# Designing a minibinder for a Chlamydiota anti-sigma factor antagonist

Target sequence: MGVGLRIELEEVEQRVILRIDGRIDAASAPILDRKINSLIDEQHTHLILDFTRTDYLSSAGMRVLLSAIKKLKPQKGGVVLFGASEEVLEVIRMAGFDKIFRIYSSEKEALQHQSPSK

Starting binder: MAEEMTEEERREVREILREIRRLERRAEEVEDEEARALLKKRLRNLRRRVRRNARSRRQRRVQLQILAFVALLLNDPRLMEAWADLILEHENQ

All structures and outcomes here come from computational prediction rather than measurement.

## 1. Arg61Met and Ile87Pro

Binder Arg61 forms a salt bridge with target Glu87, and binder Ile87 rests against target Gly96, Lys99 and Ile100. What happens when both are replaced?

Prediction: The candidate ranks lower than the starting design, which remains the baseline. Met61 finds no lasting contact, and Pro87 only grazes the target. The lost charge pair or proline's distortion of helix 4 could be responsible.

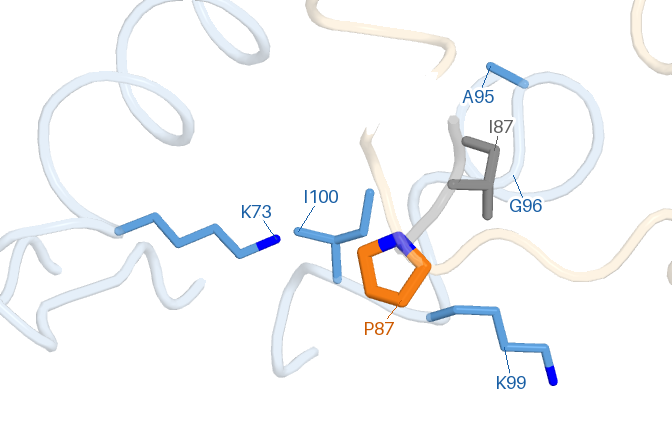
Ile87Pro near target Gly96, Lys99 and Ile100, with the old side chain gray, the new one orange and target residues blue. In every panel, a dashed line is a polar contact in that particular model; the text goes by what most predictions agree on, which may be fewer bonds.

## 2. Gln63Ala

Gln63, in binder helix 3, has no stable contact with the target. How does alanine compare?

Prediction: It outperforms glutamine in silico and joins the baseline. Ala63 makes no stable contact either, so the interface offers no explanation. Alanine's preference for helices may contribute.

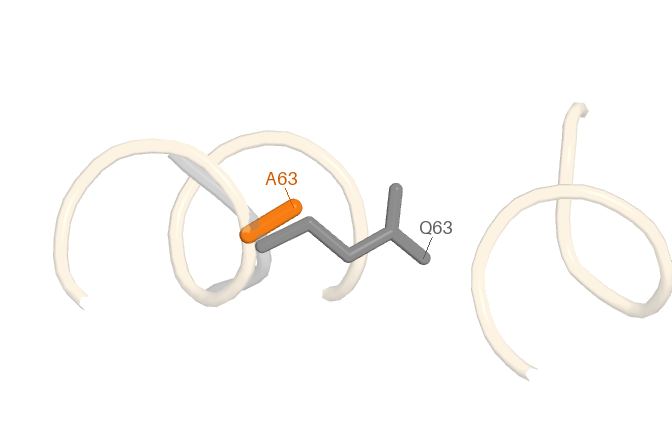
Gln63Ala, with no target residue close enough to draw.

## 3. Val62Pro and Phe69Leu

In binder helix 3, Val62 meets target Glu90 and Val91, while Phe69 nestles among target Ser59, Met62, Leu66, Ala95 and Phe97. What do proline and leucine do here?

Prediction: The pair is computed to be highly unfavorable, and no reliable binding arrangement emerges. Proline may disrupt the helix, and leucine may underfill the largely hydrophobic patch.

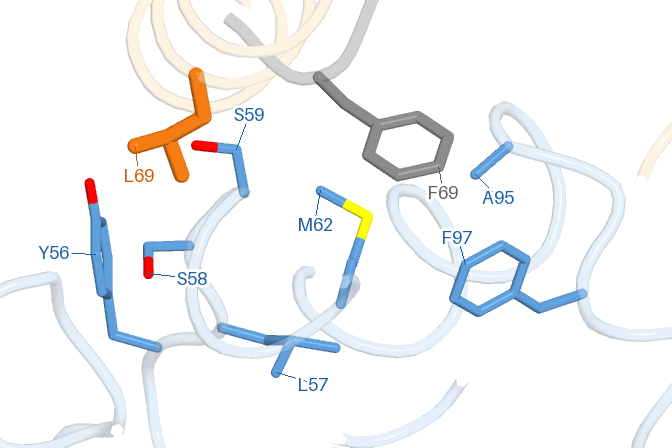
Phe69Leu overlaid on the earlier pose, near target Ser59, Met62, Ala95 and Phe97.

## 4. Leu46Ala, Ile66Leu and Ala84Ser

Binder Leu46 touches target Met94, binder Ile66 covers target Val91, Met94 and Ala95, and binder Ala84 meets target Ile100. How does this trio of replacements fare?

Prediction: It is predicted to be harmless, without displacing the baseline. Ala46 only brushes Met94, but Leu66 keeps Met94 and Ala95, and Ser84 keeps Ile100. Retaining a similarly sized hydrophobic side chain at binder position 66 probably preserves the essential packing.

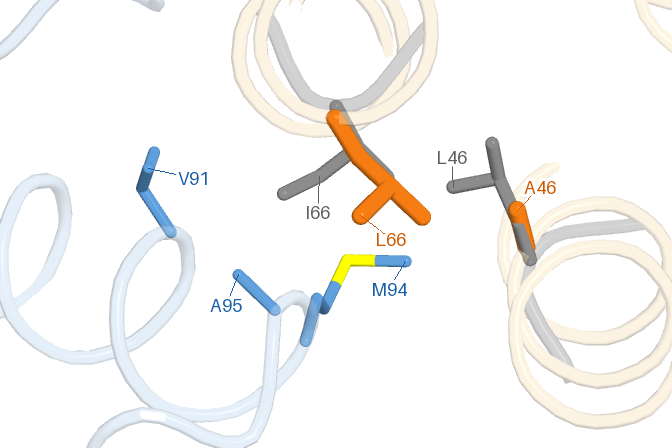
Ile66Leu and Leu46Ala beside target Val91, Met94 and Ala95.

## 5. Arg58Glu and Ile66Glu

Binder Arg58 lies against target Glu87 and pairs with target Glu90. Binder Ile66 covers the target's Val91, Met94 and Ala95. What follows from making both acidic?

Prediction: The candidate ranks far lower, and its placement on the target becomes uncertain. Glu58 would face like charges, while Glu66 would bury a charge against nonpolar groups. Either could be costly.

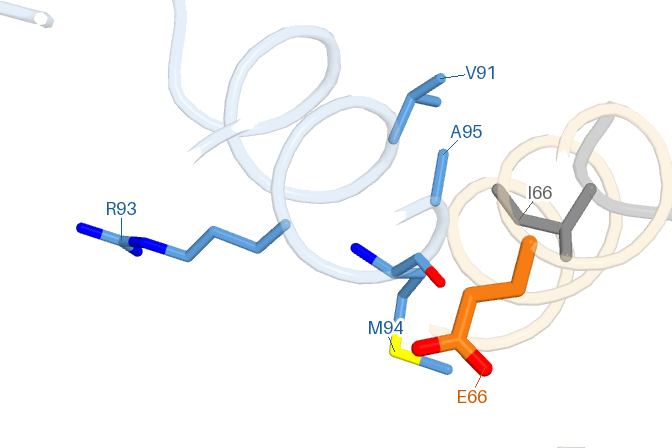
Ile66Glu overlaid on the earlier pose, near target Val91, Met94 and Ala95.

## 6. Gln65Glu and Leu86Phe

Binder Gln65 contacts target Tyr56 and Val91, while Leu86 in helix 4 has no consistent partner. What effect do an acid and an aromatic ring have?

Prediction: The candidate strongly outperforms the baseline in silico, and both replacements carry forward. Glu65 lies against target Tyr56 and Ser58, hydrogen bonding to Tyr56 and the Ser59 backbone. Phe86 reaches target Leu66, Ile69, Lys70, Lys73 and Ile100. Binder Glu89 also gains a salt bridge to target Lys73.

Carboxylates accept backbone hydrogen bonds well, and a phenyl ring suits aliphatic side chains, including lysine stems. Both may help, but their shares cannot be separated.

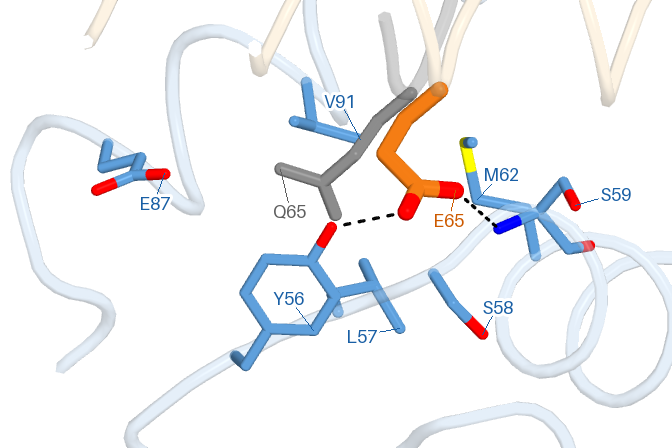
Gln65Glu beside target Tyr56, Ser58 and Ser59.

## 7. Arg61Phe, Ala68Leu and Leu79Val

Binder Arg61 now contacts target Tyr56 as well as Glu87. Binder Ala68 skims target Ser59, and binder Leu79 rests on target Arg63 and Leu66. How do these three hydrophobic replacements perform?

Prediction: Together they are predicted to be very harmful. Phe61 keeps Tyr56 but loses the salt bridge, Leu68 adds no real contact, and Val79 hardly reaches its partners. Binder Phe69 and Leu72 also lose target Ser59, suggesting a looser fit overall.

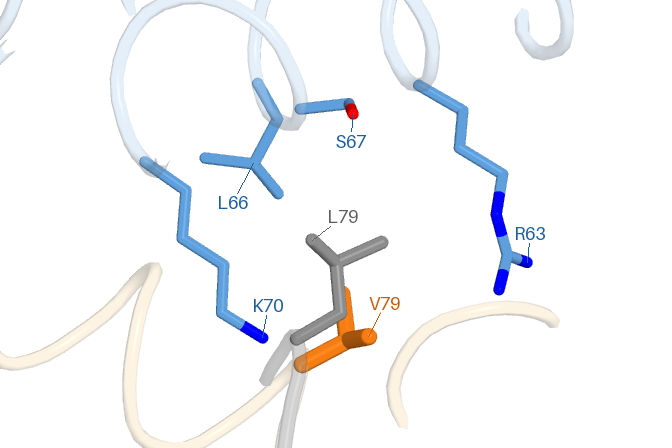
Leu79Val near target Arg63 and Leu66.

## 8. Arg58Ala and Arg78Lys

Binder Arg58 contacts target Glu87 and Glu90, while binder Arg78 sits near the like-charged target Lys70. What happens when both arginines go?

Prediction: The candidate ranks about level, so the baseline stays. Ala58 loses both contacts, and Lys78 just brushes Lys70. The salt bridge from position 58 appears dispensable, perhaps because water competes for such charges.

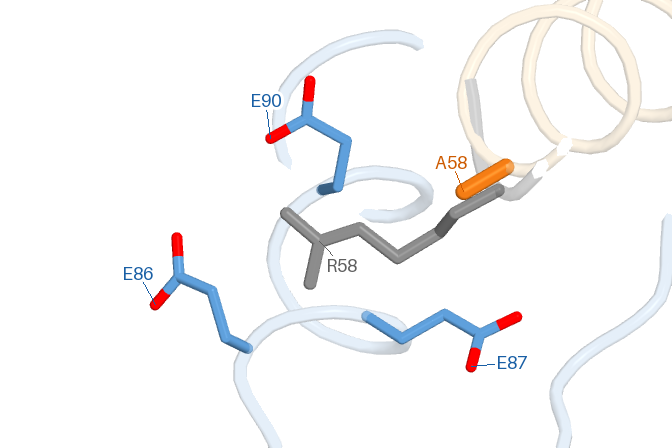
Arg58Ala near target Glu87 and Glu90.

## 9. Leu73Ile, Phe86Trp and Glu91Gly

Binder Leu73 grazes target Leu66, binder Phe86 occupies the patch around target Ile69 and Ile100, and binder Glu91 touches target Lys99. How does this combination compare?

Prediction: It underperforms in silico. Ile73 remains marginal, Trp86 keeps the same partners, and Gly91 loses contact. The larger ring may fit less comfortably, or glycine may loosen the helix end.

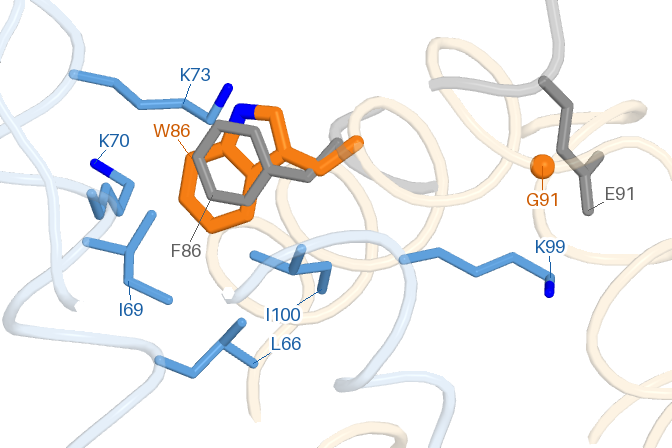
Phe86Trp and Glu91Gly near target Leu66, Ile69, Lys70, Lys73, Lys99 and Ile100.

## 10. Arg49Ser

Arg49, in binder helix 2, forms a salt bridge with target Glu90 and leans on target Met94. What does serine change?

Prediction: The replacement is predicted to be harmless, and the baseline keeps arginine. Ser49 loses the bridge and scarcely reaches Met94, suggesting that these contacts contribute little.

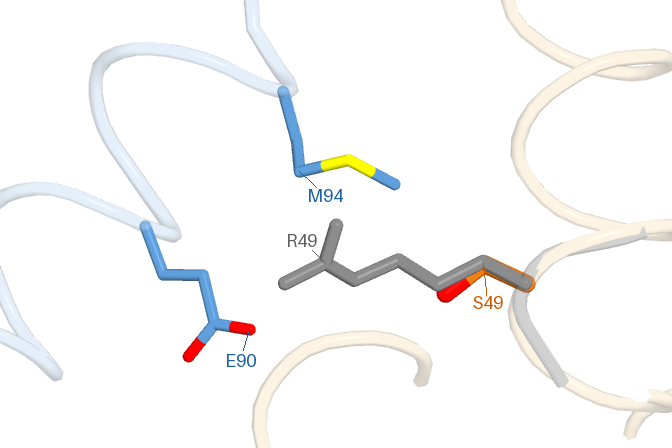
Arg49Ser near target Glu90 and Met94.

## 11. Arg42Tyr, Val62Ala and Leu72Ile

Binder Arg42 hydrogen bonds to the backbone of target Arg93. Binder Val62 meets target Glu90 and Val91, and binder Leu72 meets target Ser59 and Arg63. What comes of replacing all three?

Prediction: The candidate ranks higher and becomes the baseline. Tyr42 lies across target Met94, Ala95 and Gly96, Ala62 touches Met94, and Ile72 keeps leucine's partners. Binder Glu91 gains a salt bridge with target Lys99. A flat ring plausibly suits the exposed surface around alanine and glycine, though no replacement is tested alone.

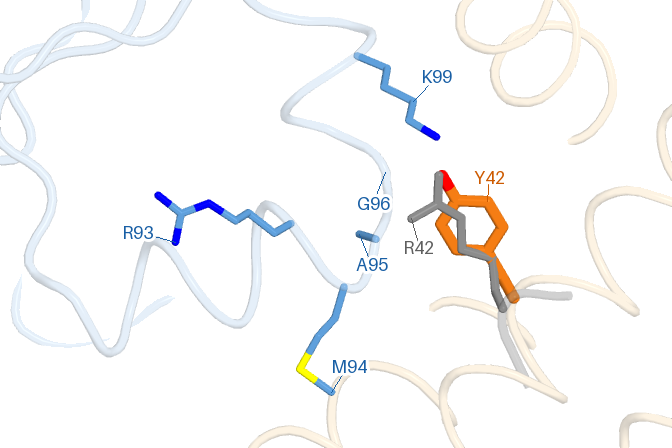
Arg42Tyr beside target Arg93, Met94, Ala95 and Gly96.

## 12. Ala82Tyr

Ala82, in binder helix 4, sits against target Lys70. How does tyrosine fare there?

Prediction: It is computed to be unfavorable. Tyr82 still contacts only Lys70. Elsewhere, binder Asp76 gains a salt bridge to target Arg63, while binder Arg61 loses target Tyr56. The extra bulk may shift the binder's seating.

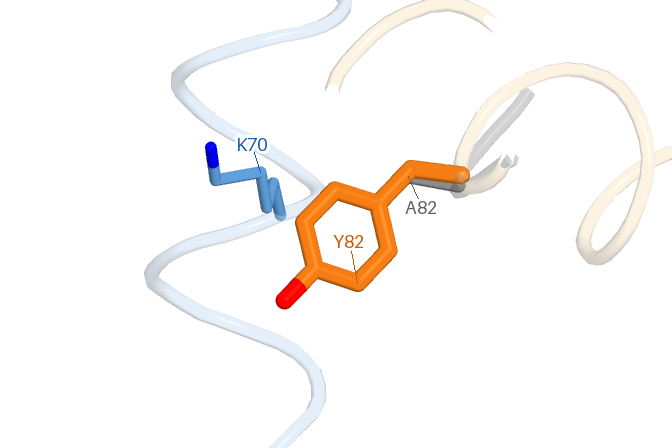
Ala82Tyr beside target Lys70.

## 13. Arg78Trp and Ala82Tyr

Binder Arg78 skims target Lys70, and binder Ala82 rests against it. What do two aromatic replacements do together?

Prediction: The candidate ranks lower. Trp78 contacts target Lys70 and Lys71, with a backbone hydrogen bond to Lys70, and Tyr82 reaches target Leu66, Ile69, Lys70 and Lys73. However, binder Tyr42 loses its packing against target Met94 and Ala95, gaining a hydrogen bond instead. As with tyrosine alone, local bulk may disturb the fit elsewhere.

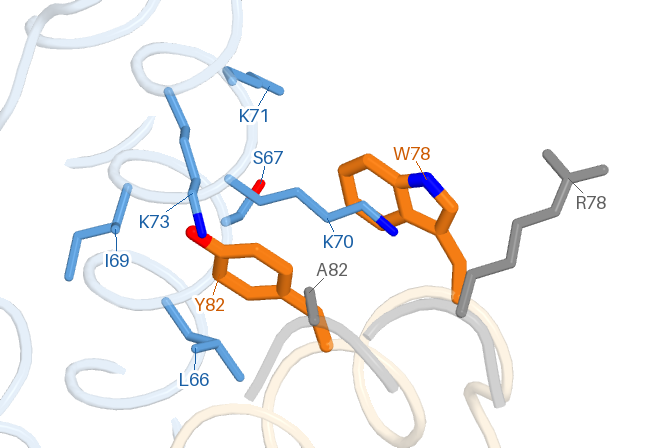
Ala82Tyr and Arg78Trp near target Leu66, Ile69, Lys70, Lys71 and Lys73.

## 14. Ala62Gln and Phe86Tyr

Binder Ala62 touches target Met94, and binder Phe86 lies among target Leu66, Ile69, Lys70, Lys73 and Ile100. What is the effect of adding polar groups?

Prediction: The pair is computed to be neutral and is not adopted. Gln62 hydrogen bonds to target Glu90 and the Glu87 backbone, while touching Val91 and Met94. Tyr86 loses target Leu66, and binder Gln59 loses its bond to Glu90. Gains and losses may cancel.

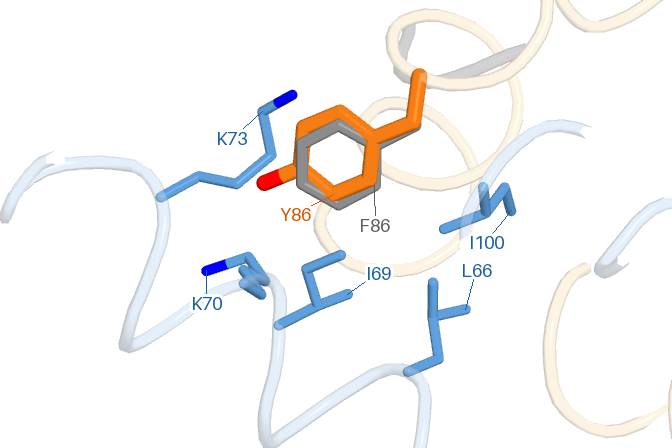
Phe86Tyr near target Leu66, Ile69, Lys70, Lys73 and Ile100.

## 15. Leu46Tyr and Leu79Glu

Binder Leu46 now only brushes target Met94, while binder Leu79 rests on target Leu66. How do tyrosine and glutamate compare?

Prediction: They underperform badly in silico. Tyr46 touches Met94 and hydrogen bonds to its backbone, and Glu79 trades Leu66 for a salt bridge with target Arg63. Both candidates that remove Leu79 rank far lower, hinting that its hydrophobic contact matters, although each carries other replacements.

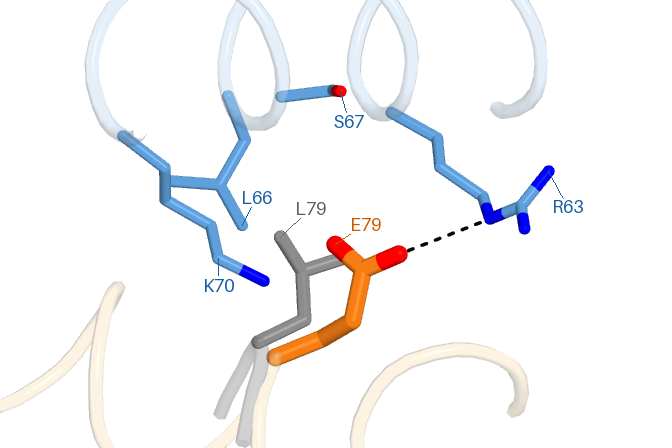
Leu79Glu near target Arg63 and Leu66.

## 16. Ile66Ala, Ala82Met and Phe86Tyr

Binder Ile66 now contacts target Met62, Met94 and Ala95. Binder Ala82 meets target Lys70, and binder Phe86 occupies the neighboring patch. What results from these three replacements?

Prediction: The combination is computed to be strongly unfavorable. Ala66 retains only Met94, Met82 adds target Leu66, and Tyr86 loses target Leu66 and Lys70. Since Tyr86 is tolerated in candidate 14, a cavity at binder position 66 is a likely cause, though bulk at 82 may contribute.

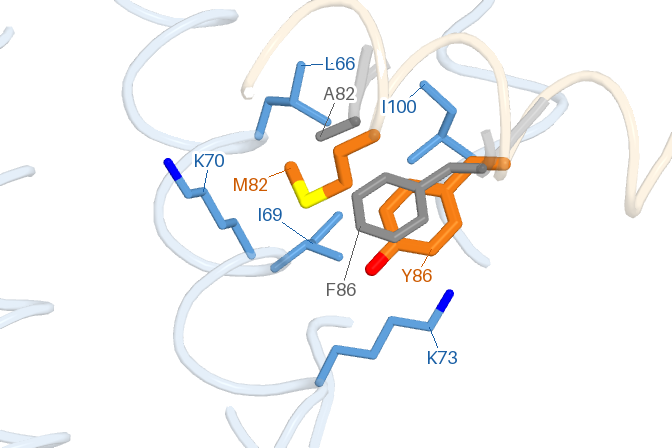
Phe86Tyr and Ala82Met near target Leu66, Ile69, Lys70, Lys73 and Ile100.

## 17. Arg58Thr and Ala62Phe

Binder Arg58 contacts target Glu87 and Glu90, and binder Ala62 touches target Met94. What happens when one shrinks and the other grows?

Prediction: The ranking is essentially unchanged, and the baseline stands. Thr58 just grazes Glu87, while Phe62 spreads over target Glu87, Glu90, Val91 and Met94. Position 62 seems to have spare room, with no evident reward for filling it.

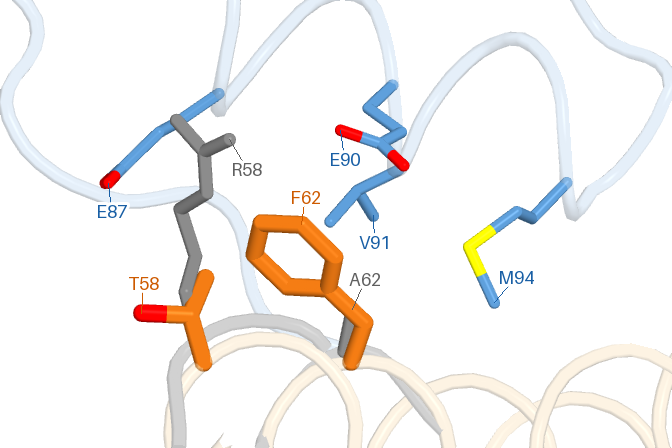
Ala62Phe and Arg58Thr near target Glu87, Glu90, Val91 and Met94.

## 18. Gln59Glu

Binder Gln59 hydrogen bonds to target Glu90. How does glutamate behave in its place?

Prediction: It is predicted to be harmless and is not retained. Glu59 loses the bond and sits near a like charge, which water may screen.

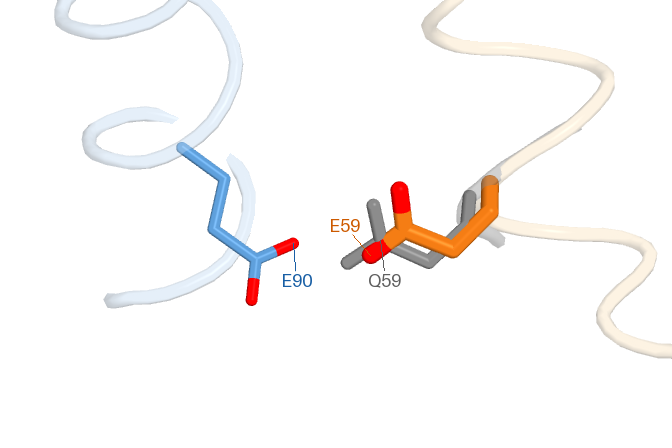
Gln59Glu beside target Glu90.

## What the predictions favor

Candidate 11 is the best overall, ranking far above the start with a confidently modelled interface. It carries Arg42Tyr, Val62Ala, Gln63Ala, Gln65Glu, Leu72Ile and Leu86Phe.

Final binder: MAEEMTEEERREVREILREIRRLERRAEEVEDEEARALLKKYLRNLRRRVRRNARSRRQRRAALEILAFVAILLNDPRLMEAWADFILEHENQ

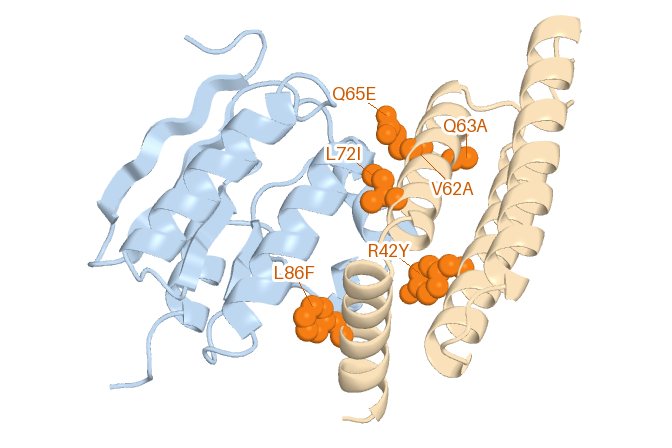
The final complex, with the target pale blue, the binder pale orange and side chains that differ from the start as orange spheres.

The predictions favor a hydrophobic center on binder helices 3 and 4, though most evidence comes from combined replacements. Binder position 66 suits isoleucine or leucine against target Met94 and Ala95, and Phe69 fills the patch around target Met62 and Phe97. Binder Leu79 covers target Leu66, while position 86 suits phenylalanine, or possibly tyrosine, against target Ile69, Ile100 and nearby lysines.

Around this center, the favored design has Glu65 hydrogen bonding to target Tyr56 and the Ser59 backbone, Tyr42 over target Met94 to Gly96, and alanine at binder positions 63 and 82. Binder positions 49, 58, 59 and 62, near target Glu90, tolerate varied side chains.

The predictions disfavor candidates with proline in the contacting helices, smaller or charged residues at binder positions 66 and 79, or bulk at 82. Extra contacts are not expected to strengthen binding if they unsettle the existing fit.